# A nanobody against a Francisella endonuclease domain-containing protein

The target is an endonuclease domain-containing protein from Francisella, or possibly one domain of it.

Target sequence: MTEVFNKQSTKDKRRKLRANQTVAERKLWSCIRKDALGVRVRRQYGVGEYIVDFYIPTLKLAIEIDGDSHFTTDARQYDLVREDYMSSIGIRTIRYKNDDVINNIDSVFADLLKIVESNLSY

Starting nanobody, numbered sequentially rather than by an antibody scheme: QVQLQESGGGLVQAGGSLRLSCTYSGQTFSDLFFGWFRQAPGKERETVATIGVGSGRTQYADAVKGRFTISRDNAKDTVYLEMNSLKPEDTAVYYCASLPPLRRYDRSINWGQGTQVTVSS

Computed backbone of the complex, before any changes:
């Protein structure tokens, strides 16, 4: 697991991503940082050969913010490949739309809290 | 500009074998994620196999597991798909593609032009 996570080959890329946070990423981080969900959340975390927006190690759960509504067939195909990779190493992925994070943050937080609570009670 | 060129397609009998090659003419081949995709007439393009950076972790569609093998040769900037025990259902245009590993800022896929594989019964 450690060899899959935060690999040295992605360290420089992770540093750049943290420097280039989007508004949605900043907004969600402000709500979930400092264990606000009752679990530790890492941001811009290396998972195998990918970097995910947020990650909850205790739940093996990746949280992704999907960009604006200009989805292409290529972007959907890319995300399918990425999700298959994550699943192959035992990581669940949940996704929130950029607009939902920006405009409906309370709903996103409530949904995340429900997911965390349901996984911790088992 | 970055280009991917497939070769090795053709007509083969069911049960036969074929090896596809894909040469990459850009920089940073070793930093990219590669895949083979296929599109049969009237169907959407689907993932066949992918191979990652670093560890070289491979993934396969269920329909091809145990029959196809993806590999890469970083010295030749080439990706391969070895196809064994071919079935008529494998008939499609096969595309090589490169994908950068960073999701949020670069979800582009660079596609090759495709190579036809036809499996006769």
């Amino acid at each position: 697991m450690t060899e899959v996570f935060n690999k040295q080959s992605t360290k420089d890329k992770r540093r750049k991503l943290r420097a280039n946070q989007t508004v949605a990423e900043r907004k969600l981080w402000s709500c979930i940082r400092k264990d606000a969900l009752g679990v530790r959340v890492r941001r811009q975390y290396g998972v195998g050969e990918y970097i995910v927006d947020f990650y909850i190690p205790t739940l093996k759960l990746a949280i992704e913010i999907d960009g604006d509504s200009h989805f292409t067939t290529d972007a959907r195909q890319y995300d399918l490949v990425r999700e298959d990779y994550m699943s192959s190493i035992g990581i669940r992925t949940i996704r929130y739309k950029n607009d939902d994070v920006i405009n409906n943050i309370d709903s996103v937080f409530a949904d995340l809290l429900k997911i965390v609570e349901s996984n911790l009670s088992y | 500009q970055v280009q991917l060129q497939e070769s090795g397609g053709g007509l083969v009998q069911a049960g036969g074998s074929l090896r596809l090659s894909c040469t990459y003419s850009g920089q940073t081949f070793s930093d990219l994620f590669f895949g083979w995709f296929r599109q049969a007439p009237g169907k959407e393009r689907e993932t066949v196999a992918t191979i990652g950076v670093g560890s070289g972790r491979t993934q396969y569609a269920d329909a091809v597991k145990g029959r196809f093998t993806i590999s890469r040769d970083n010295a030749k900037d080439t990706v391969y798909l070895e196809m064994n025990s071919l079935k008529p259902e494998d008939t499609a245009v096969y595309y090589c593609a490169s994908l950068p590993p960073l999701r949020r800022y670069d979800r582009s896929i660079n596609w090759g032009q495709g190579t036809q594989v036809t499996v006769s019964s």

Every structure here, and every judgment that binding rises, falls or holds, is computed rather than measured.

## CDR2 and the target's E49

Round 1 combines D31L in the binder's CDR1 with G52L, G54A and G56S in CDR2, and computed binding goes down. D31 has no lasting contact, and the glycines only graze the target's E49. The variant cannot be placed reliably on the target, so its contacts are unknown. Glycine permits tight turns, and adding side chains may strain this loop.

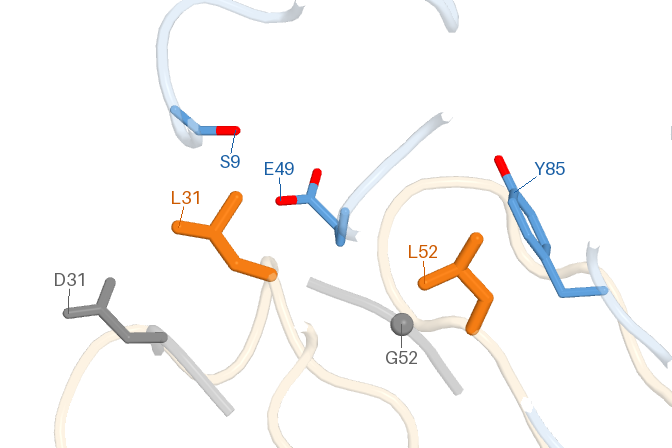
Binder substitutions G52L and D31L near the target's S9, E49 and Y85, with old side chains gray, new ones orange and target residues blue. These views use one predicted model apiece and draw its polar contacts as dashes; the text goes by what most predictions agree on, which may be fewer bonds.

Round 2 returns to the starting design with G54N, S55A and G56I in CDR2 and S108E in CDR3. Predicted affinity decreases. The original CDR2 residues just brush the target's E49, and S108 its Y78. Such faint contacts do not explain the loss, and the variant's position is uncertain.

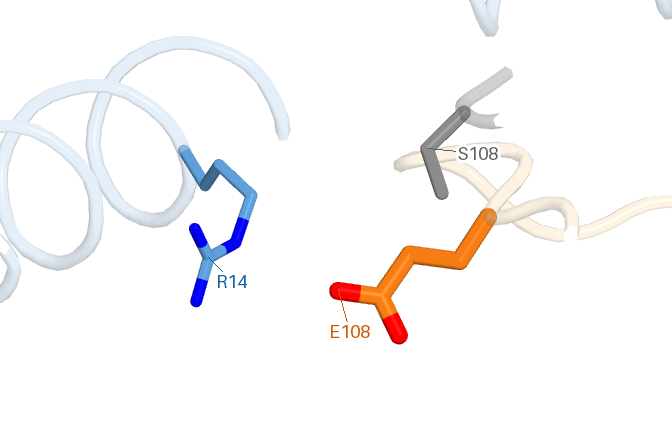
Binder substitution S108E with the target's R14.

## CDR3 and the target's helix around Y78

In round 3, S55K, G56Y, P100Y and R107G together are predicted to be harmful. Before the change, the backbone of the binder's P100 hydrogen-bonds to the target's Y78, while R107 lies against that ring and forms a salt bridge with the target's D79. Glycine can do neither of R107's jobs, a plausible cost, although no dependable complex emerges to confirm it.

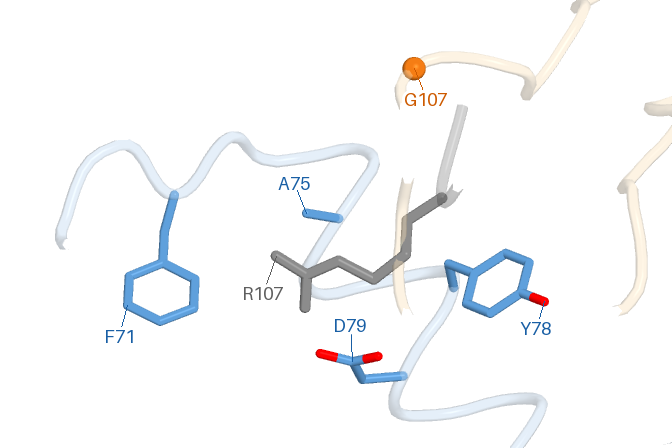
Binder substitution R107G with the target's F71, A75, Y78 and D79.

Round 4 tries G52T, L102N, Y105F and R107P, and the variant is less likely to bind, by the model. The binder's L102 originally rests on the target's I51, and Y105 on its L17. Asparagine is a poorer hydrophobic partner than leucine, and proline cannot pair with the target's D79. Either could matter, but the new arrangement is unresolved.

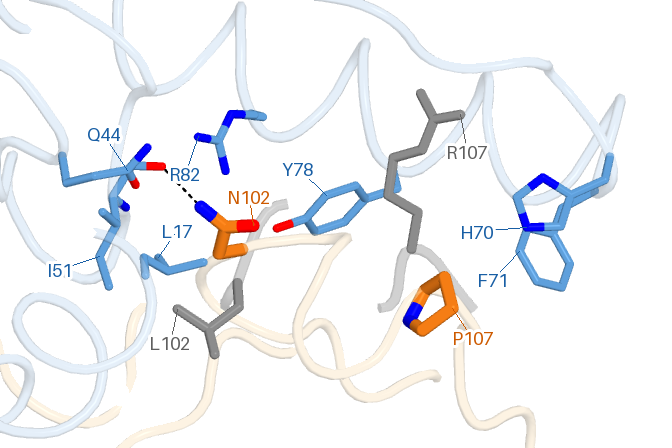
Binder substitutions L102N and R107P among target residues including I51, H70, Y78 and R82.

With G52R, G54V, G56R and L99F in round 5, predicted affinity is lower. The binder's L99 sits against the target's Y78 and V81, where an aromatic ring is chemically reasonable. Here it arrives with bulky replacements for the CDR2 glycines, and without a trustworthy complex their effects cannot be separated.

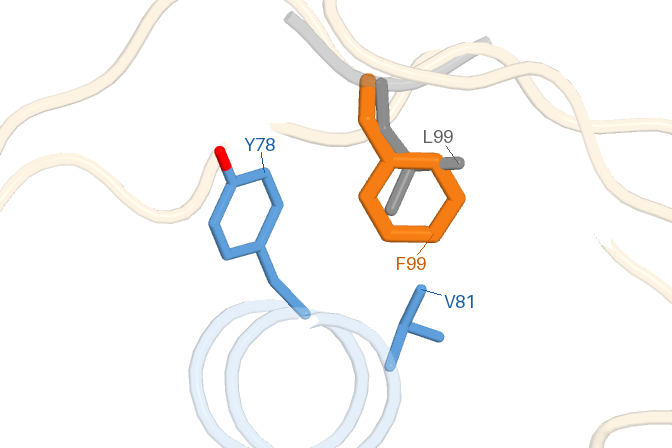
Binder substitution L99F beside the target's Y78 and V81.

Round 6 brings L102E, R104T, D106V and R107K, all in CDR3, and computed binding falls. The binder's R104 forms salt bridges with the target's E25 and D53, which threonine cannot make, and L102E puts a charge where leucine meets the target's I51. These explanations remain guesses because the variant finds no clear placement.

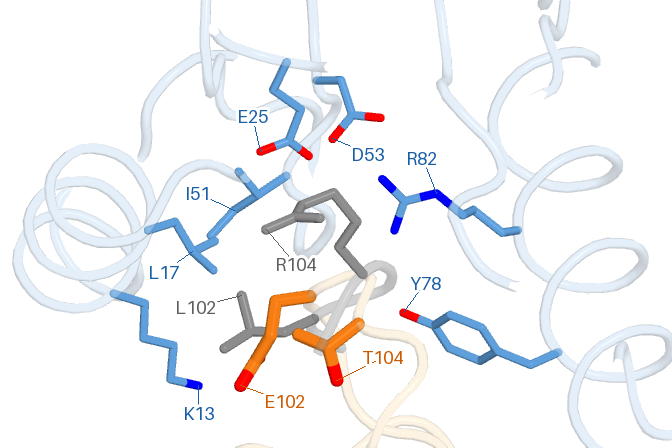
Binder substitutions L102E and R104T with target residues including E25, I51, D53 and Y78.

Round 7 makes one substitution in CDR3, L99W, which is predicted to be helpful. Tryptophan keeps leucine's contacts with the target's Y78 and V81 and adds a hydrogen bond to the target's Y50. The likely advantage is that its indole offers both a broad hydrophobic face and an NH donor, which leucine and phenylalanine lack. Nearby, the binder's F33 gains contact with the target's E49, while the binder's T50 leaves the target's V81. This becomes the best design so far, and W99 is carried forward.

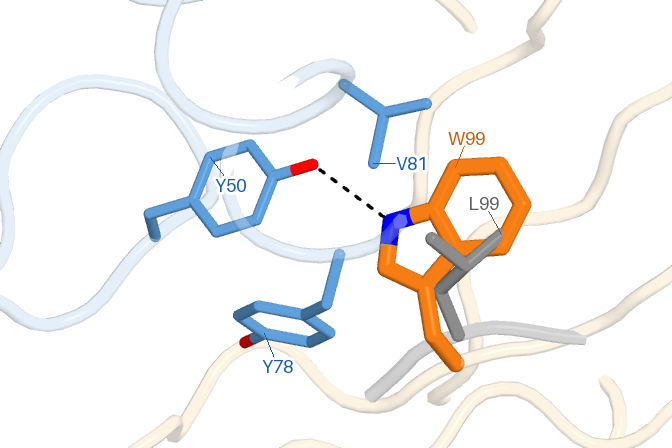
Binder substitution L99W with the target's Y50, Y78 and V81.

## The loops along the target's E49 to I51

Round 8 adds G54F, G56R, Y105R and S108R to the W99 design, and predicted affinity decreases. The binder's F54 lies against the target's E49 and hydrogen-bonds to it through the backbone. R105 trades tyrosine's contact with the target's R18 for salt bridges to its E25 and D53, while R56 and R108 contribute little. The binder also shifts, losing hydrogen bonds from its R57 to the target's S88 and from its P101 to the target's R82. Attractive new contacts need not add up to a better interface.

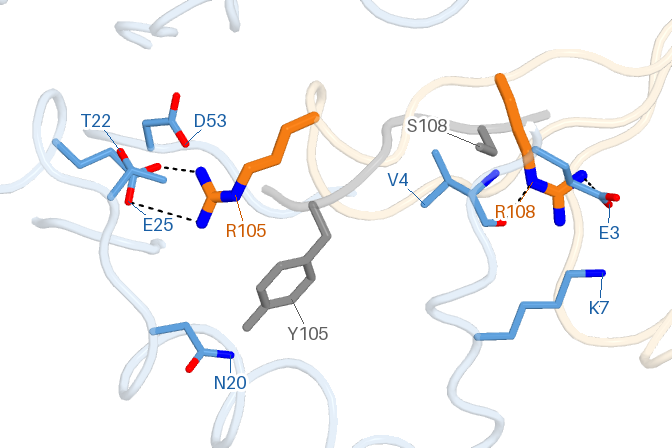
Binder substitutions Y105R and S108R with target residues including T22, E25 and D53.

S55P in CDR2, alone in round 9, is predicted to be harmful. In the best design so far, the binder's S55 hydrogen-bonds to the target's E49 through both side chain and backbone. Proline has neither a hydroxyl nor a backbone NH, and it makes no lasting contact. The missing bonds probably account for the drop in this pose, perhaps along with a stiffer turn.

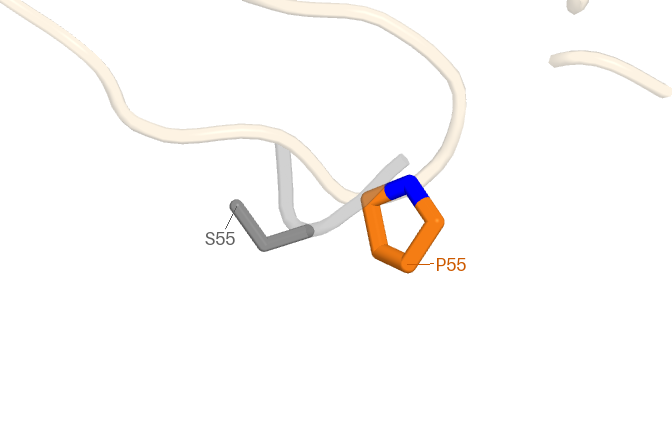
Binder substitution S55P, with no target residue close enough to be drawn.

Round 10 combines G26L, L102S, R107I and I109R, and computed binding goes down sharply. The binder's G26 is away from the interface, but R107 here bridges to the target's D66 and D79, and I109 leans on its Q77 and Y78. The substitutions remove the charge facing an acidic patch and put one at a packing position. That mismatch may be responsible, though the variant has no reliable placement.

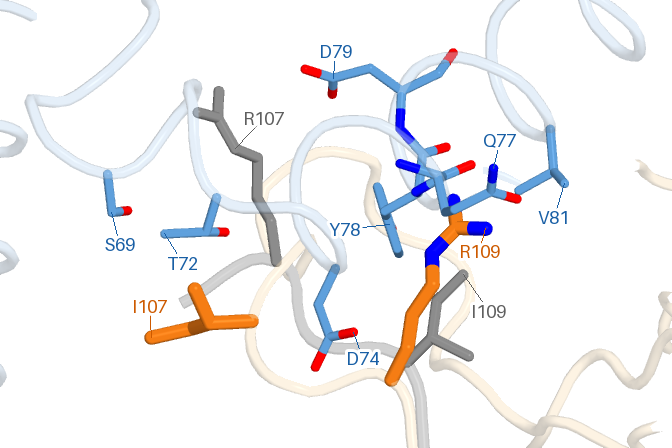
Binder substitutions I109R and R107I with target residues including D74, Q77, Y78 and D79.

Round 11 tests F33I, V53S, P100L and L102G, and the result is less likely to bind, by the model. The binder's F33 covers the target's E49, Y50 and Y85, while V53 and P100 bond through their backbones to the target's E49 and Y78 respectively. L102G removes the side chain resting on the target's I51. With the complex unresolved, no single substitution can be blamed.

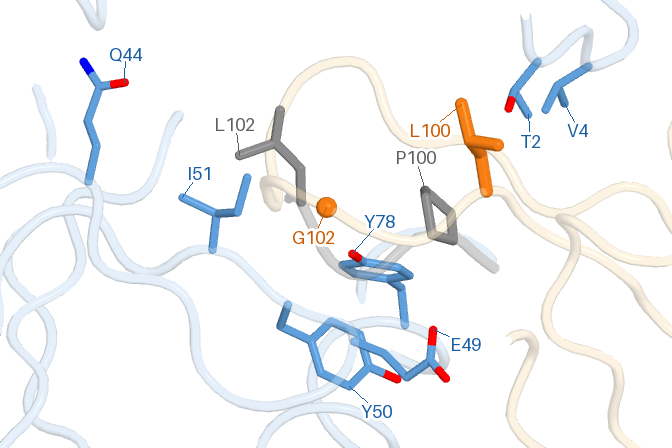
Binder substitutions L102G and P100L with target residues including Q44, Y50, I51 and Y78.

In round 12, F33I, I51V, Q59F and Y105F go in together, and predicted affinity is higher. The binder's I33 still touches the target's E49 and Y50, though no longer Y85. In CDR2, F59 replaces glutamine's hydrogen bonds to the target's backbone with packing against its D84 and S88, so a flat ring may suit this helix surface. The binder's V51 makes no steady contact, and F105 only skims the target's Q21 and T22.

The pose moves, letting the binder's L102 pair backbone to backbone with the target's E49. No substitution can take sole credit, and all are carried forward in the new best design so far. F33I and Y105F both appeared in earlier losing combinations, a reminder that a group's result says little about each member.

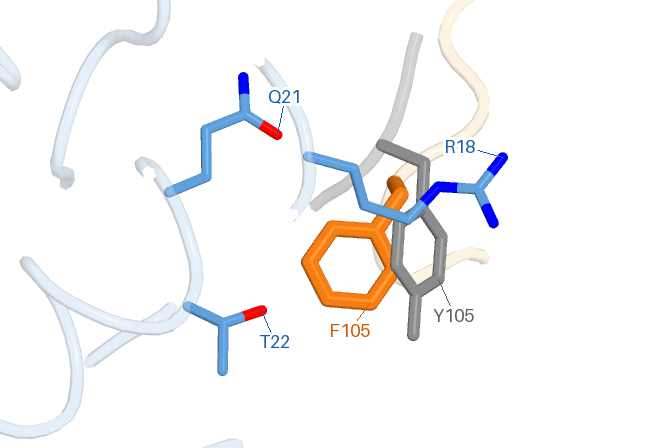
Binder substitution Y105F with the target's R18, Q21 and T22.

## The target's helix surface and acidic residues

Round 13 applies V53A, F59S, F105V and R107V, and predicted affinity is much lower. Every side chain shrinks. Serine cannot cover the target's D84 and S88 as the binder's F59 does, and valine cannot keep R107's salt bridge to the target's D79. Both losses are plausible causes, but the variant is not placed well enough to tell.

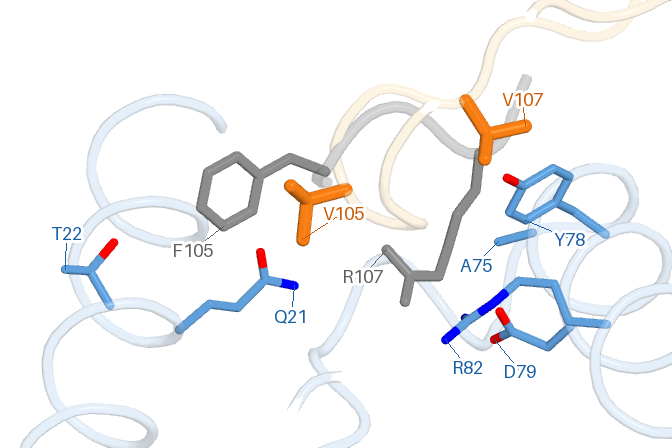
Binder substitutions R107V and F105V with target residues including Q21, T22, Y78 and D79.

Round 14 changes only R57D in CDR2 and is predicted to be very harmful. The binder's arginine lies along the target's Y85 and I89. The short aspartate loses that packing and brings a negative charge close to the target's E49. The binder shifts, and its P101 and L102 lose their contacts with that glutamate. Repulsion and lost packing probably both contribute.

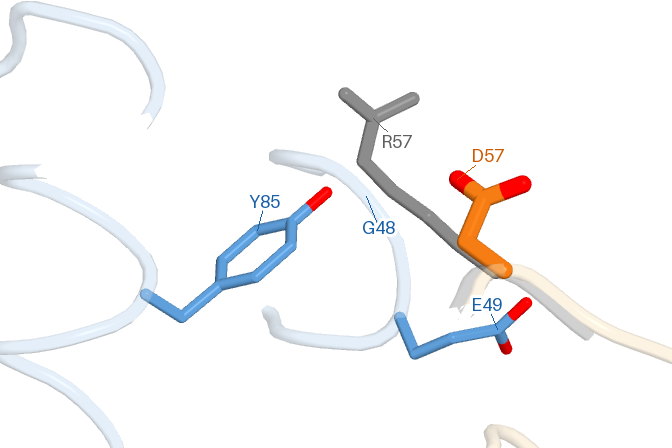
Binder substitution R57D with the target's G48, E49 and Y85.

Round 15 combines S55T, P100G, L102R and R104S, and computed binding goes up. The binder's G100 makes a backbone hydrogen bond to the target's Y78, which P100 no longer made in the preceding best design. R102 still lies on the target's I51, bonds to its Y78 through the backbone and reaches its Q44 with a hydrogen bond. S104 gives up arginine's contacts with the target's E25, Q44 and I51, while T55 only brushes its G48 and E49.

Arginine's long stem and polar tip may let position 102 take over part of R104's role. The pose also shifts, bringing the binder's T50 and G52 into hydrogen bonds with the target's E49. The gain belongs to the whole set, which is carried forward as the best design so far.

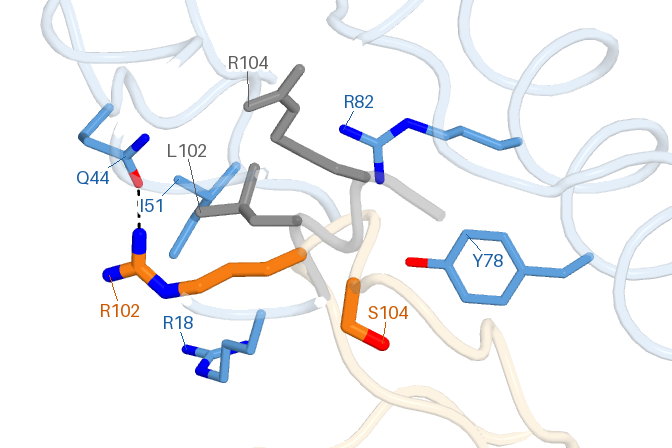
Binder substitutions L102R and R104S with target residues including Q44, I51, Y78 and R82.

With R57K, F105H, R107Y and I109T in round 16, predicted affinity decreases steeply. The binder's R57 now touches the target's G48, and F105 its D68. Tyrosine cannot reproduce R107's salt bridge to the target's D79, and threonine offers less surface than I109 to the target's D74, Q77 and Y78. A weaker hold on the helix is a reasonable guess, but the new contacts are unknown.

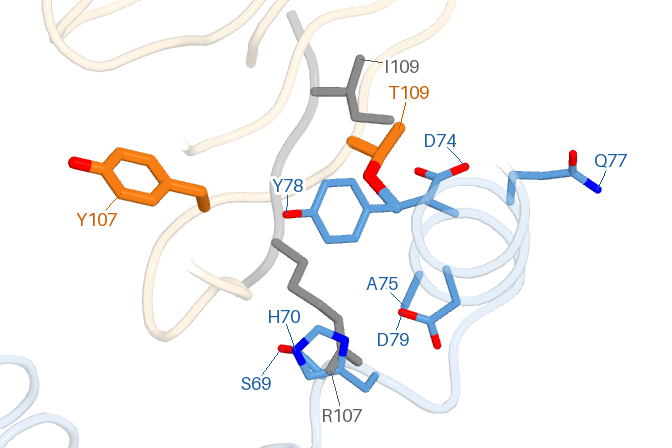
Binder substitutions R107Y and I109T with target residues including D74, Q77, Y78 and D79.

Round 17 tries T55R, T58S, G100D and F105L, and the variant is far less likely to bind, by the model. The binder's threonines make only glancing contacts, whereas G100 bonds to the target's Y78 and F105 rests on its D68. Aspartate at 100 might restrict the loop or sit badly near an acidic surface, though no credible complex is available to check.

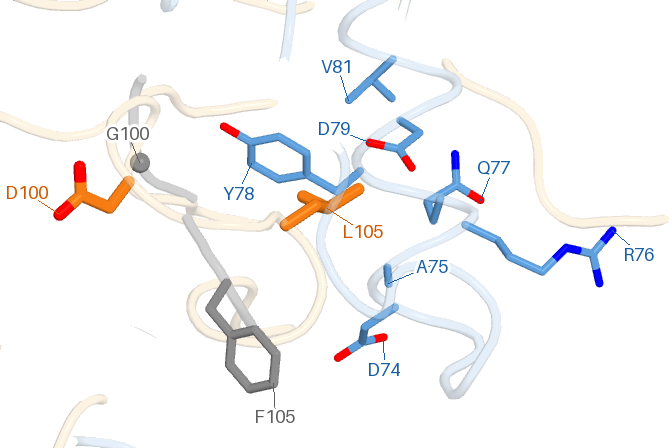
Binder substitutions F105L and G100D with target residues including D74, Y78, D79 and V81.

Round 18 makes T50R, T55N, R57N and F59N in CDR2, and computed binding drops heavily. The binder's T50 hydrogen-bonds to the target's E49, and F59 spreads across its D84, Y85 and S88. Arginine may be too long for the first site and asparagine too small for the second, but the variant's placement is again uncertain.

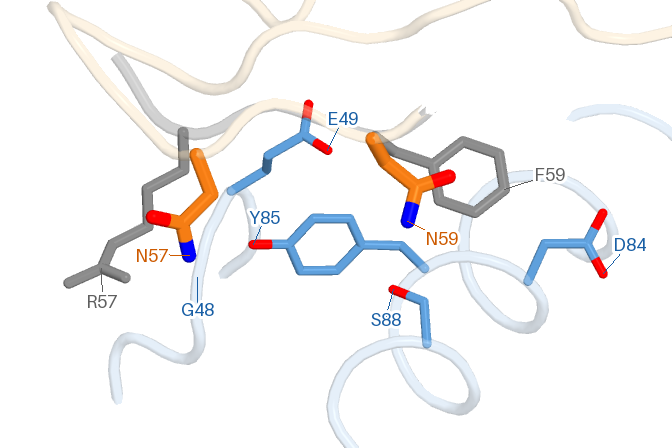
Binder substitutions F59N and R57N with the target's G48, E49, D84, Y85 and S88.

## What this target wants from a binder

The best design overall comes from round 15 and carries F33I, I51V, S55T, Q59F, L99W, P100G, L102R, R104S and Y105F. Its predicted affinity is much higher than that of the starting design, although the modelled interface is only moderately certain.

Final sequence: QVQLQESGGGLVQAGGSLRLSCTYSGQTFSDLIFGWFRQAPGKERETVATVGVGTGRTFYADAVKGRFTISRDNAKDTVYLEMNSLKPEDTAVYYCASWGPRRSFDRSINWGQGTQVTVSS

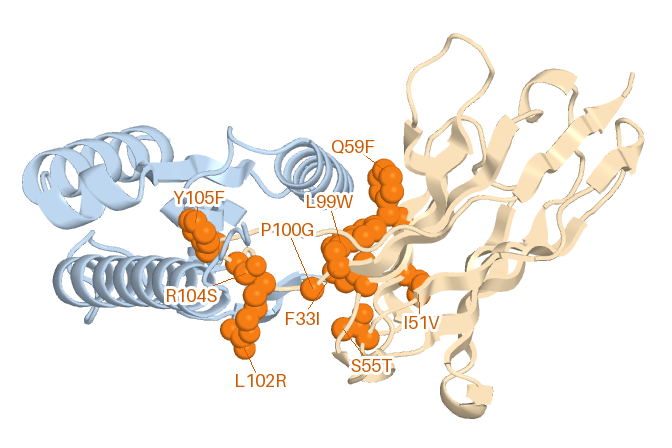
The whole final complex, with the target pale blue, the binder pale orange and side chains that differ from the start as orange spheres.

The predictions favor a binder that surrounds the target's Y78 and the neighboring helix face. Tryptophan at binder position 99 has the clearest support, packing on the target's Y78 and V81 while hydrogen-bonding to its Y50. The binder's I109 and framework residues F37 and W111 extend this hydrophobic cover toward the target's Q77 and D74.

Around that core, the modelled complex favors arginines at binder positions 103 and 107, facing the target's acidic patch at D66 and D79. Every round that replaces R107 lowers computed binding, although none changes it alone. Glycine at 100, arginine at 102 and phenylalanine at 59 fit well, but are supported only as members of groups.

The target's E49 is best met, in these predictions, by hydrogen-bond donors from CDR2, such as the binder's T50 and the backbone at 51 and 52. The clearest things to avoid are aspartate at binder position 57 and, in the pose where it was tried, proline at 55. More tentatively, the predictions favor keeping the CDR2 glycines, since every combination that replaces them lowers computed binding.